# Interface edits in a nanobody designed against a glutaredoxin domain-containing protein

Target, a glutaredoxin domain-containing protein: MNYVKVKVYATTTCPYCTMIADWLTDKKVAFEKILVDQDQKAAIDMVRRTGQMGVPVTEIVLKDGKSEFIIGFNQPQLAYLLGV

Starting nanobody, numbered sequentially rather than by an antibody scheme: EVQLVESGGGQVETGGSLRLSCQASGSTSSIILTAWFRQRPGKEREFVATILSKTGSATYGSSVKGRFTISRDNAKSTVYLQMNSLKPEDTAVYYCYALGYISGSWGQGTQVTVSS

Backbone model:
């Protein structure tokens, strides 16, 4: 695996965010769920790093320290980057 | 898609006040939170304030806490930034940002200039 960490930026009521969490759990991928409607420091950080992306966003932290950001529930890109 | 228009900027003396408005149009029911950022001359954009659309919960940057107040009028799709006790260091272009599903949107910015 070429990644060290998976973060999902979400809100408490976002249906697509639940779909991503369920998919990752089904694929046995560990992830941290970051609720930007409860953690405003995380929301600010997301805005600074992604610019114009909304939720959900999946951040895949690669072994080289770089991050890939995937907007929405893009299963092909998620599967590719996560090796599932 | 959401479009944002900032207004209320201008020139004011140190110690003065201004009220900025950020009016949203388009798919405004999809807005999760609205934030104000500012870009001071020669600096990166920095966080000023946020407000959640559903609860009205607000958070402020340390440099503006106690002086600025963010508020909302959901019926008008408008978020306000009341800026009191203004300092020359507050001189910047102020941008609003709306976080939504799939995408976020930036306004075009409004200039605030605080003279000595």
């Amino acid at each position: 695996m070429n990644y060290v960490k998976v973060k999902v930026y979400a809100t408490t009521t976002c249906p697509y965010c639940t779909m991503i969490a369920d998919w990752l759990t089904d694929k046995k991928v560990a992830f941290e769920k970051i609720l930007v409607d409860q953690d405003q420091k995380a929301a600010i950080d997301m805005v600074r790093r992604t610019g114009q992306m909304g939720v959900p966003v999946t951040e895949i932290v690669l072994k080289d320290g770089k991050s890939e950001f995937i907007i929405g529930f893009n299963q092909p890109q998620l599967a590719y980057l996560l090796g599932v | 898609e959401v479009q944002l228009v900032e207004s209320g900027g201008g020139q004011v003396e140190t110690g003065g006040s201004l009220r900025l408005s950020c009016q949203a149009s388009g798919s405004t029911s999809s807005i999760i939170l609205t934030a104000w950022f500012r870009q001071r001359p020669g600096k990166e954009r920095e966080f000023v304030a946020t407000i959640l659309s559903k609860t009205g919960s607000a958070t402020y940057g340390s440099s503006v806490k106690g002086r600025f107040t963010i508020s909302r009028d959901n019926a008008k799709s408008t978020v306000y930034l009341q800026m009191n006790s203004l300092k020359p260091e507050d001189t910047a272009v102020y941008y609003c940002y709306a976080l939504g599903y799939i995408s976020g949107s930036w306004g075009q910015g409004t200039q605030v200039t605080v003279s000595s």

All structures and binding effects described here were predicted by computation, and none was measured in a laboratory.

## Trial 1: Leu52His, Gly100Val

In the starting design, the first reference, binder Leu52 in CDR2 lay against target Asp37, and Gly100 in CDR3 shared a backbone hydrogen bond with target Val55. With histidine and valine in their places, predicted affinity fell sharply. No reliable pose emerged, so contacts could not show which edit was responsible.

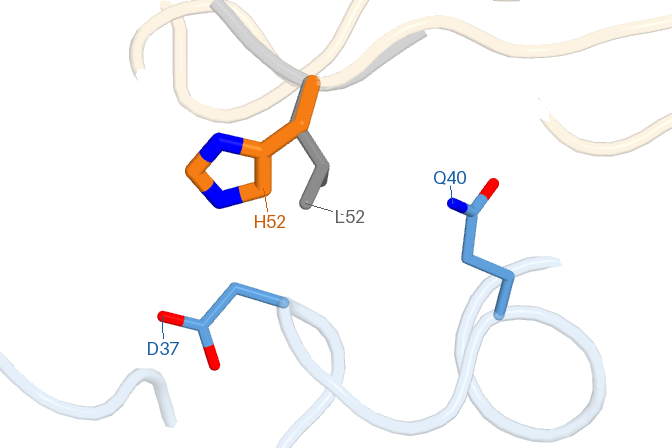
Leu52His overlaid on the reference pose, with the old side chain in gray, the new one in orange and target Asp37 and Gln40 in blue. These views use one predicted model apiece and draw its polar contacts as dashes; the text goes by what most predictions agree on, which may be fewer bonds.

## Trial 2: Lys54Ser, Thr59Lys, Ile102Val

Binder Lys54 had no consistent partner, Thr59 hydrogen-bonded to target Gln40, and the Ile102 backbone paired with that of target Gly54 and Val55. The variant ranked lower than the reference. Its placement was uncertain, although losing the threonine hydroxyl or shrinking residue 102 may have contributed.

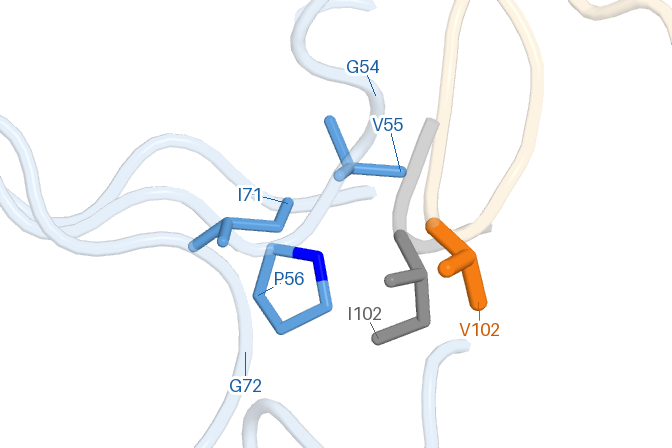
Ile102Val beside target Gly54, Val55, Pro56, Ile71 and Gly72.

## Trial 3: Ala58His, Gly100Trp

Binder Ala58 only grazed target Gln40, while Gly100 bonded to the main chain of target Val55. Enlarging both produced a large predicted loss, with no dependable model of the complex. A bulky indole could have disturbed the CDR3 backbone, but its effect was not separated from that of the histidine.

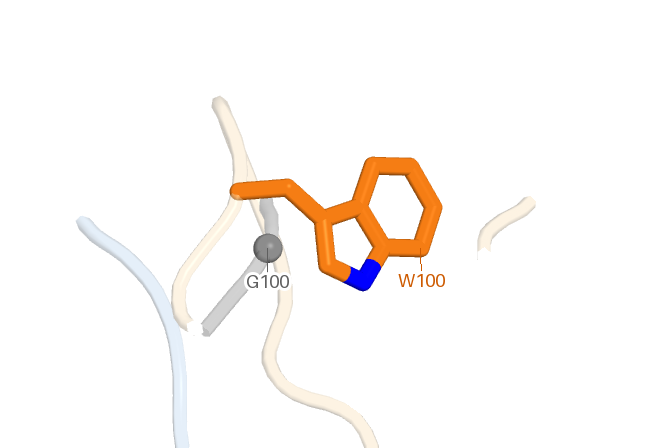
Gly100Trp, with no target residue near enough to be drawn.

## Trial 4: Leu52Pro, Leu99Phe

These edits replaced binder Leu52, next to target Asp37, and Leu99, which rested on target Met46 and Gly54. The design was expected to be a much weaker binder and could not be placed reliably. Proline may have distorted CDR2, or the rigid phenyl ring may have fitted poorly where leucine had sat.

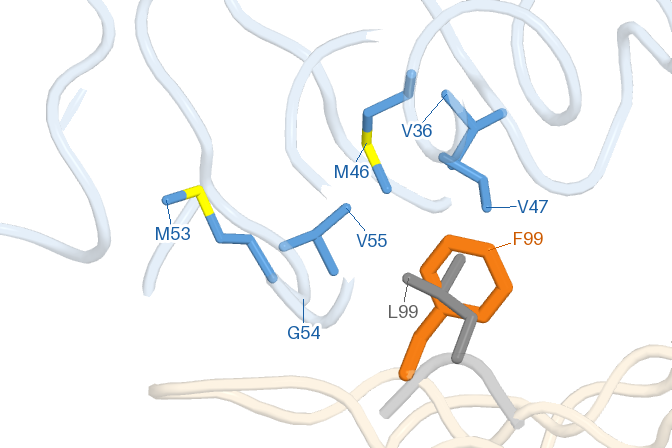
Leu99Phe among target Val36, Met46, Val47, Met53, Gly54 and Val55.

## Trial 5: Ser57Arg, Thr59Leu, Ile102Phe

In CDR2, Ser57 brushed target Gln40 and Thr59 hydrogen-bonded to it. In CDR3, Ile102 held target Gly54 and Val55 through its backbone. Predicted affinity rose, and all three edits entered the new reference.

Binder Phe102 kept the bond to target Val55, though not to Gly54, and now packed against target Tyr16, Pro56 and Gly72. Leu59 lay along target Gln40 and Lys41, the Arg57 backbone bonded to target Gln40, and binder Tyr101 gained a hydrogen bond to target Thr11. Aromatic rings pack well against proline and tyrosine, so added nonpolar burial was a plausible reason, although no edit could be credited alone.

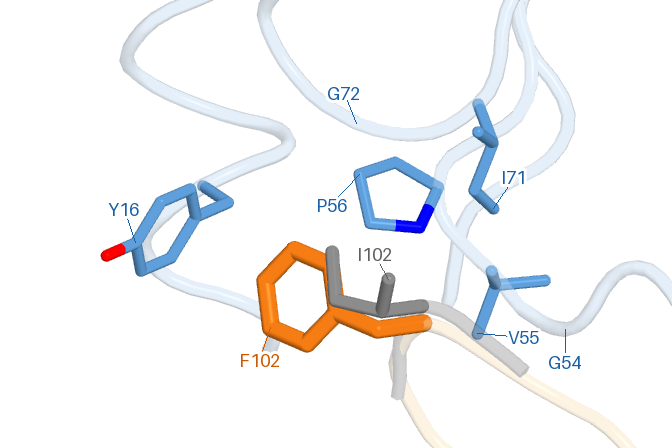
Ile102Phe with target Tyr16, Val55, Pro56 and Gly72.

## Trial 6: Thr50His, Leu59Ile, Ser103Thr

Binder Thr50 contacted target Gln40 and Ile44, Leu59 contacted target Gln40 and Lys41, and Ser103 skimmed target residues 52 to 54. This combination ranked far lower and gave no trustworthy pose. Histidine might have crowded the target helix, though the added branching near the backbone at 59 and 103 could also have mattered.

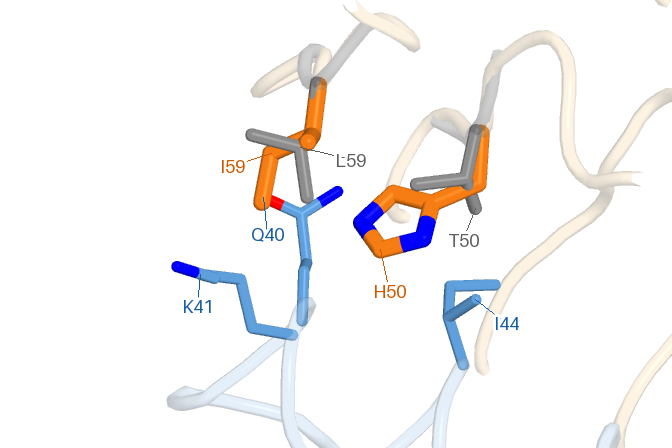
Thr50His and Leu59Ile overlaid on the reference pose near target Gln40, Lys41 and Ile44.

## Trial 7: Ala58Leu, Tyr101Gln

Binder Ala58 had marginal contact with target Gln40, whereas Tyr101 hydrogen-bonded to target Thr11 and packed against it, Cys14 and Val55. The result was a predicted loss.

Leu58 remained peripheral, and Gln101 scarcely reached target Tyr16 and Val55. Binder Tyr97 lost its bond to the backbone of target Met53, while Arg57 gained packing against target Gln40. Removing the tyrosine was the likelier cause, since glutamine reproduced neither its ring packing nor its hydrogen bond.

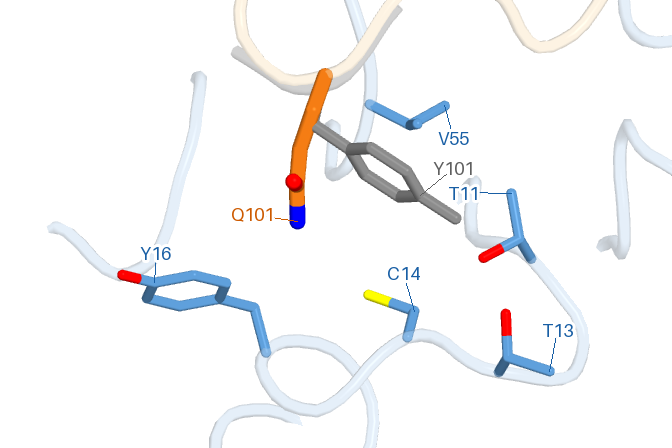
Tyr101Gln with target Thr11, Thr13, Cys14, Tyr16 and Val55.

## Trial 8: Leu59Ser, Leu99Arg, Gly104Thr

Binder Leu59 lay on target Gln40 and Lys41, Leu99 lay on target Met46 and Gly54, and Gly104 paired with the backbone of target Gln52. Predicted affinity fell steeply, and the binding mode was unresolved. Placing charged arginine in the largely nonpolar surroundings of position 99 was one likely penalty among the three edits.

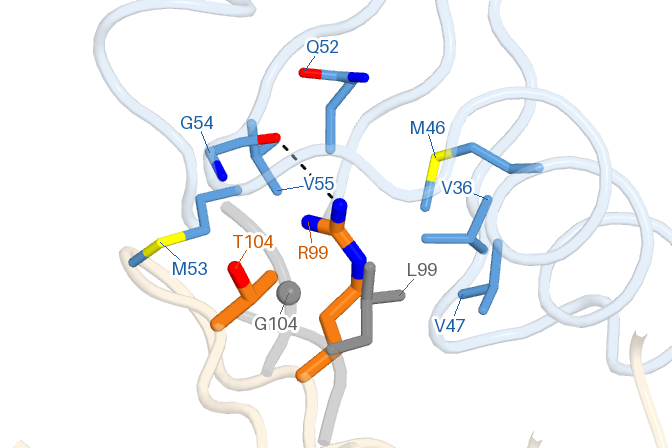
Leu99Arg and Gly104Thr near target Val36, Met46, Val47, Gln52 and Gly54.

## Trial 9: Ile51Leu, Leu52Tyr, Phe102Trp

Binder Ile51 hardly met target Gln40, while Leu52 touched both it and target Asp37. Phe102 covered target Tyr16, Pro56 and Gly72 and bonded to target Val55. The variant ranked far below the reference. Without a credible pose, the loss could not be assigned to either the CDR2 edits or the larger ring in CDR3.

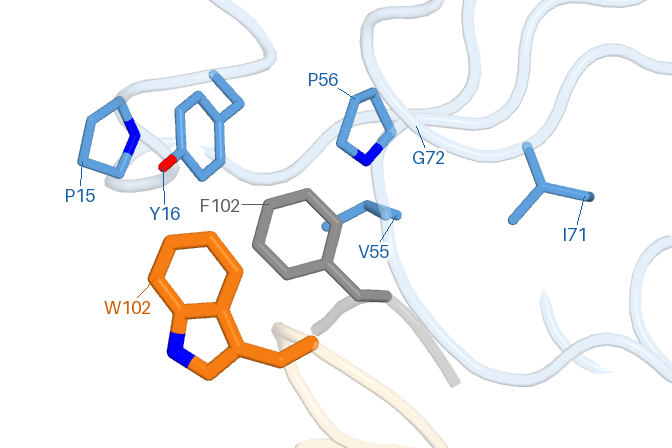
Phe102Trp with target Pro15, Tyr16, Val55, Pro56, Ile71 and Gly72.

## Trial 10: Leu52Arg, Leu59Arg, Phe102Met

Arginines replaced the binder leucines that together spanned target Asp37, Gln40 and Lys41, and methionine replaced the ring on target Tyr16, Pro56 and Gly72. A large predicted loss followed, with no settled pose. Any attraction between Arg52 and target Asp37 was apparently insufficient, and Arg59 may have been repelled by target Lys41.

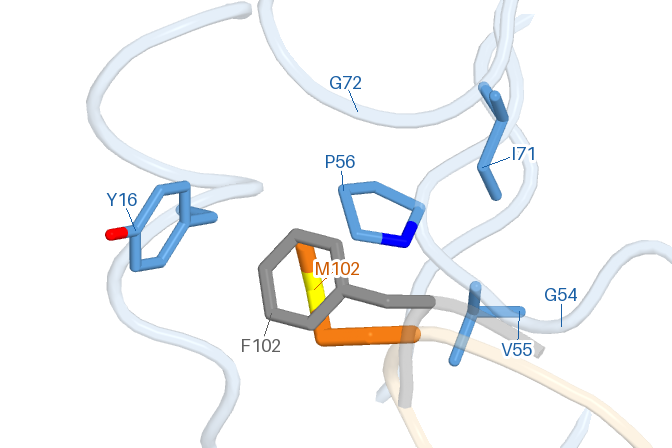
Phe102Met overlaid on the reference pose beside target Tyr16, Pro56, Ile71 and Gly72.

## Trial 11: Ile32Asn, Leu52Phe, Gly100Tyr

Ile32 in CDR1 touched target Thr11 and Asp37, binder Leu52 touched target Asp37 and Gln40, and Gly100 bonded to target Val55. The edited nanobody was expected to be a far weaker binder. Its contacts could not be established, but it had lost a nonpolar side chain and gained rings where space may have been limited.

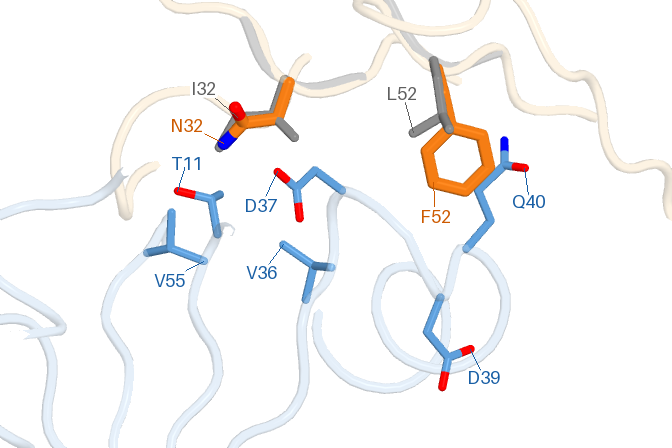
Leu52Phe and Ile32Asn overlaid on the reference pose near target Thr11, Val36, Asp37 and Gln40.

## Trial 12: Ile51Thr, Arg57Tyr, Gly100Tyr

Binder Ile51 made only glancing contact with target Gln40, while the backbones of Arg57 and Gly100 bonded to target Gln40 and Val55, respectively. The design ranked much lower and lacked a reliable pose. Another large loss involving Gly100 strengthened the suspicion that this position needed glycine, although other edits again accompanied its replacement.

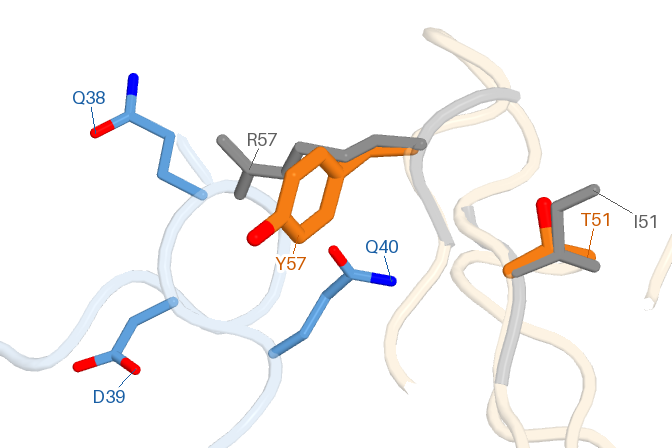
Arg57Tyr and Ile51Thr overlaid on the reference pose near target Gln38, Asp39 and Gln40.

## Trial 13: Leu59Val, Phe102Pro

Binder Leu59 packed against target Gln40 and Lys41, and Phe102 combined ring packing around target Pro56 with a backbone bond to target Val55. Predicted affinity dropped by a wide margin, and no convincing complex was obtained. Proline lacks an amide hydrogen and restricts the main chain, so it may have disrupted backbone pairing as well as removing the aromatic surface.

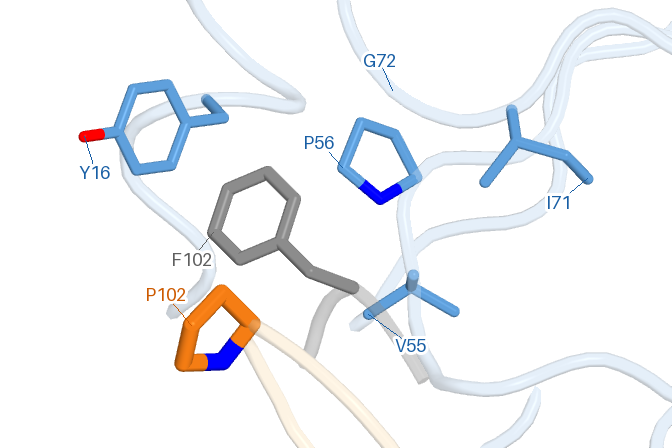
Phe102Pro with target Tyr16, Val55, Pro56, Ile71 and Gly72.

## Trial 14: Thr50Ser, Phe102Leu

Binder Thr50 sat against target Gln40 and Ile44, and Phe102 against target Tyr16, Pro56 and Gly72. Making both smaller gave a predicted gain, and this design became the reference.

Ser50 hydrogen-bonded to target Gln40, which binder Leu33 now also contacted. Leu102 retained the backbone bond to target Val55 and packed against target Ile71 instead. The binder lost the Arg57 bond to target Gln40, along with Leu99 packing against target Gly54 and Tyr101 packing against target Cys14. A better fit around Gln40 may have outweighed these losses, but the contacts did not clearly explain the gain.

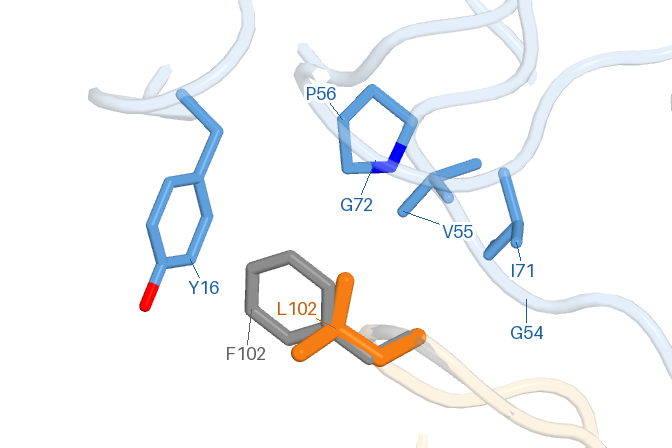
Phe102Leu beside target Tyr16, Val55, Pro56, Ile71 and Gly72.

## Trial 15: Leu59Thr, Gly100Thr

Binder Leu59, on target Gln40 and Lys41, reverted to threonine, and Gly100, bonded to target Val55, also became threonine. The variant ranked far lower.

Thr59 hydrogen-bonded to target Gln40 but no longer reached Lys41, and Thr100 kept the backbone bond. The binder even recovered the Arg57, Leu99 and Tyr101 contacts lost in trial 14. Contacts therefore explained little of so large a loss. Strain at position 100 was possible, since glycine adopts backbone angles that are costly for other residues.

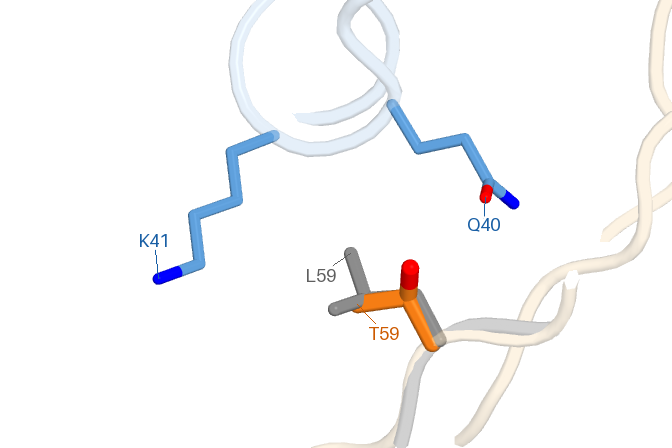
Leu59Thr beside target Gln40 and Lys41.

## Trial 16: Leu33Lys, Gly100Ser

Leu33 in CDR1 leaned on target Gln40, and binder Gly100 paired with target Val55. The predicted loss was large, and the nanobody's position was uncertain. Even serine may have been unsuitable at 100, although burying a lysine charge at 33 could equally have been responsible.

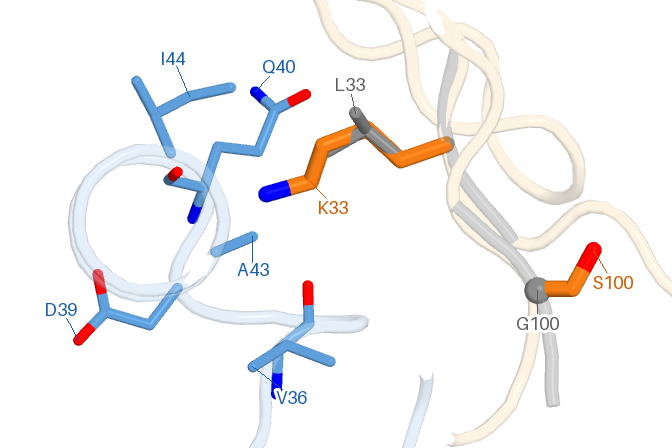
Leu33Lys and Gly100Ser overlaid on the reference pose near target Val36, Asp39, Gln40, Ala43 and Ile44.

## Trial 17: Leu52Ile, Leu102Trp, Ser103Arg

Binder Leu52 contacted target Asp37 and Gln40, Leu102 touched target Ile71 and bonded to Val55, and Ser103 lay at the fringe of target residues 52 to 54. The variant was expected to be a stronger binder and was carried forward as the reference.

Ile52 preserved the leucine's contacts. Trp102 covered target Tyr16, Pro56 and Gly72 and paired with the backbone of target Gly54 and Val55, while Arg103 packed against target Gln52. Binder Tyr97, Leu99 and Tyr101 gained packing against target Gln52, Val36 and Thr11, respectively, though Tyr97 lost its bond to target Met53. Broader CDR3 packing probably helped. Tryptophan at 102 had also appeared in trial 9, suggesting that the earlier loss arose from the accompanying edits or the different background.

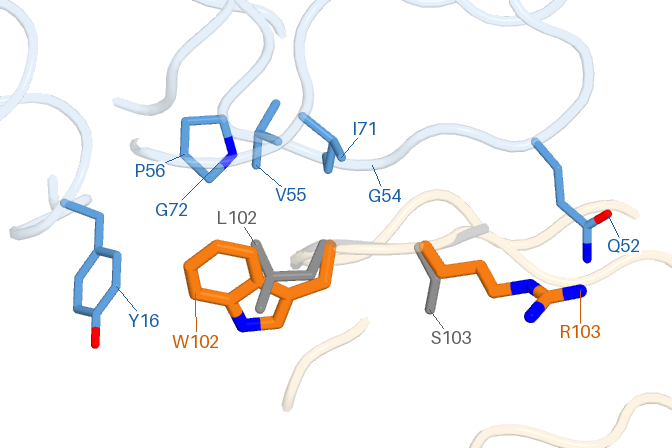
Leu102Trp and Ser103Arg with target Tyr16, Gln52, Gly54, Val55, Pro56 and Gly72.

## Trial 18: Ile32Thr, Ser50His, Arg57Leu

In this reference, binder Ile32 touched target Thr11 and Asp37, and Ser50 hydrogen-bonded to target Gln40. Arg57 bonded to the backbone of target Gln38 and, through its own backbone, to Gln40. Predicted affinity fell greatly, leaving no dependable pose. As in trial 6, histidine may have been too large at 50, and leucine could not supply arginine's side-chain hydrogen bond.

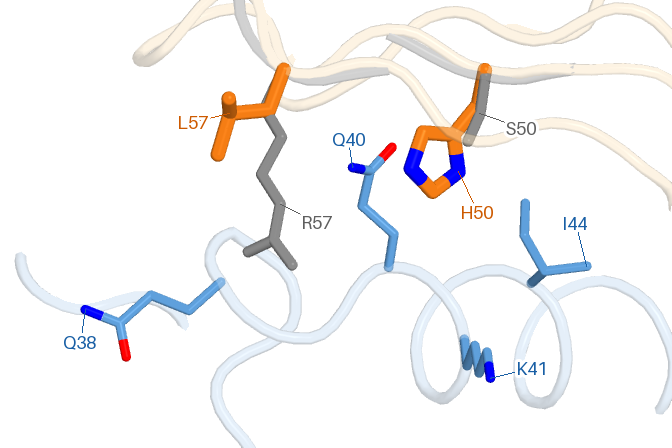
Ser50His and Arg57Leu overlaid on the reference pose near target Gln38, Gln40, Lys41 and Ile44.

## Trial 19: Gly100Thr, Arg103Gly

Binder Gly100 bonded to target Val55, and Arg103 rested against target Gln52. The design ranked far lower and could not be positioned with confidence. The result was consistent with a preference for glycine at 100, although removing the side chain at 103 may also have cost packing and loosened CDR3.

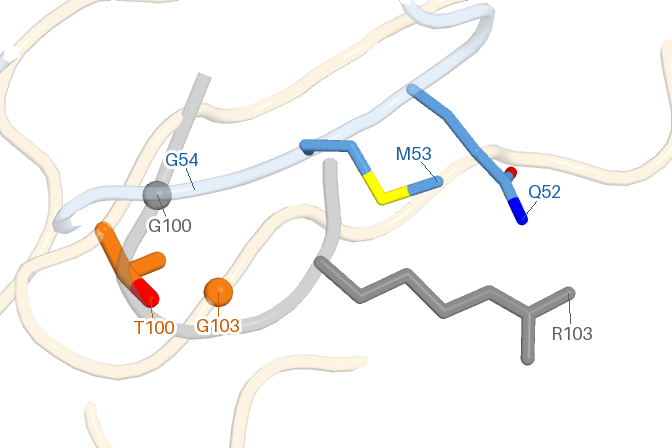
Arg103Gly and Gly100Thr near target Gln52, Met53 and Gly54.

## The final design and what the target favors

The best design was that of trial 17: EVQLVESGGGQVETGGSLRLSCQASGSTSSIILTAWFRQRPGKEREFVASIISKTGRALYGSSVKGRFTISRDNAKSTVYLQMNSLKPEDTAVYYCYALGYWRGSWGQGTQVTVSS

It carried Thr50Ser, Leu52Ile, Ser57Arg, Thr59Leu, Ile102Trp and Ser103Arg and ranked far higher than the start. Its interface was predicted with moderate confidence.

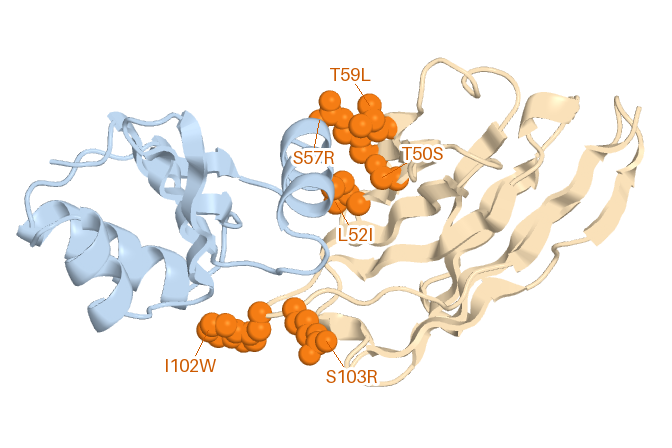
The final complex, with the target in pale blue, the binder in pale orange and side chains that differ from the start as orange spheres.

The predictions favored a CDR3 whose backbone, at binder positions 100, 102 and 104, paired with the target loop from Gln52 to Val55. Its preferred side chains were leucine at 99, tyrosine at 101 against target Thr11, Cys14 and Val55, and a sizeable hydrophobic residue at 102. Phenylalanine, leucine and tryptophan each appeared there in a predicted gain, with the aromatic rings covering target Tyr16, Pro56 and Gly72. Binder Tyr97, Arg103 and Trp106 packed around target Gln52.

On the target helix, the best model surrounded Gln40 with a small hydroxyl side chain at binder position 50, aliphatic residues at 33, 52 and 59, and the backbone of Arg57. Binder Ile32 met target Thr11 and Asp37 nearby. Framework Phe37, Phe47 and Trp106 together covered target Ile44 and Val47 but were never varied.

The predictions argued most consistently against replacing binder Gly100. They also disfavored designs with histidine at 50, a ring or charge at 52, phenylalanine or arginine at 99, glutamine at 101 or proline at 102. Because every trial combined edits, each of these preferences remained an inference.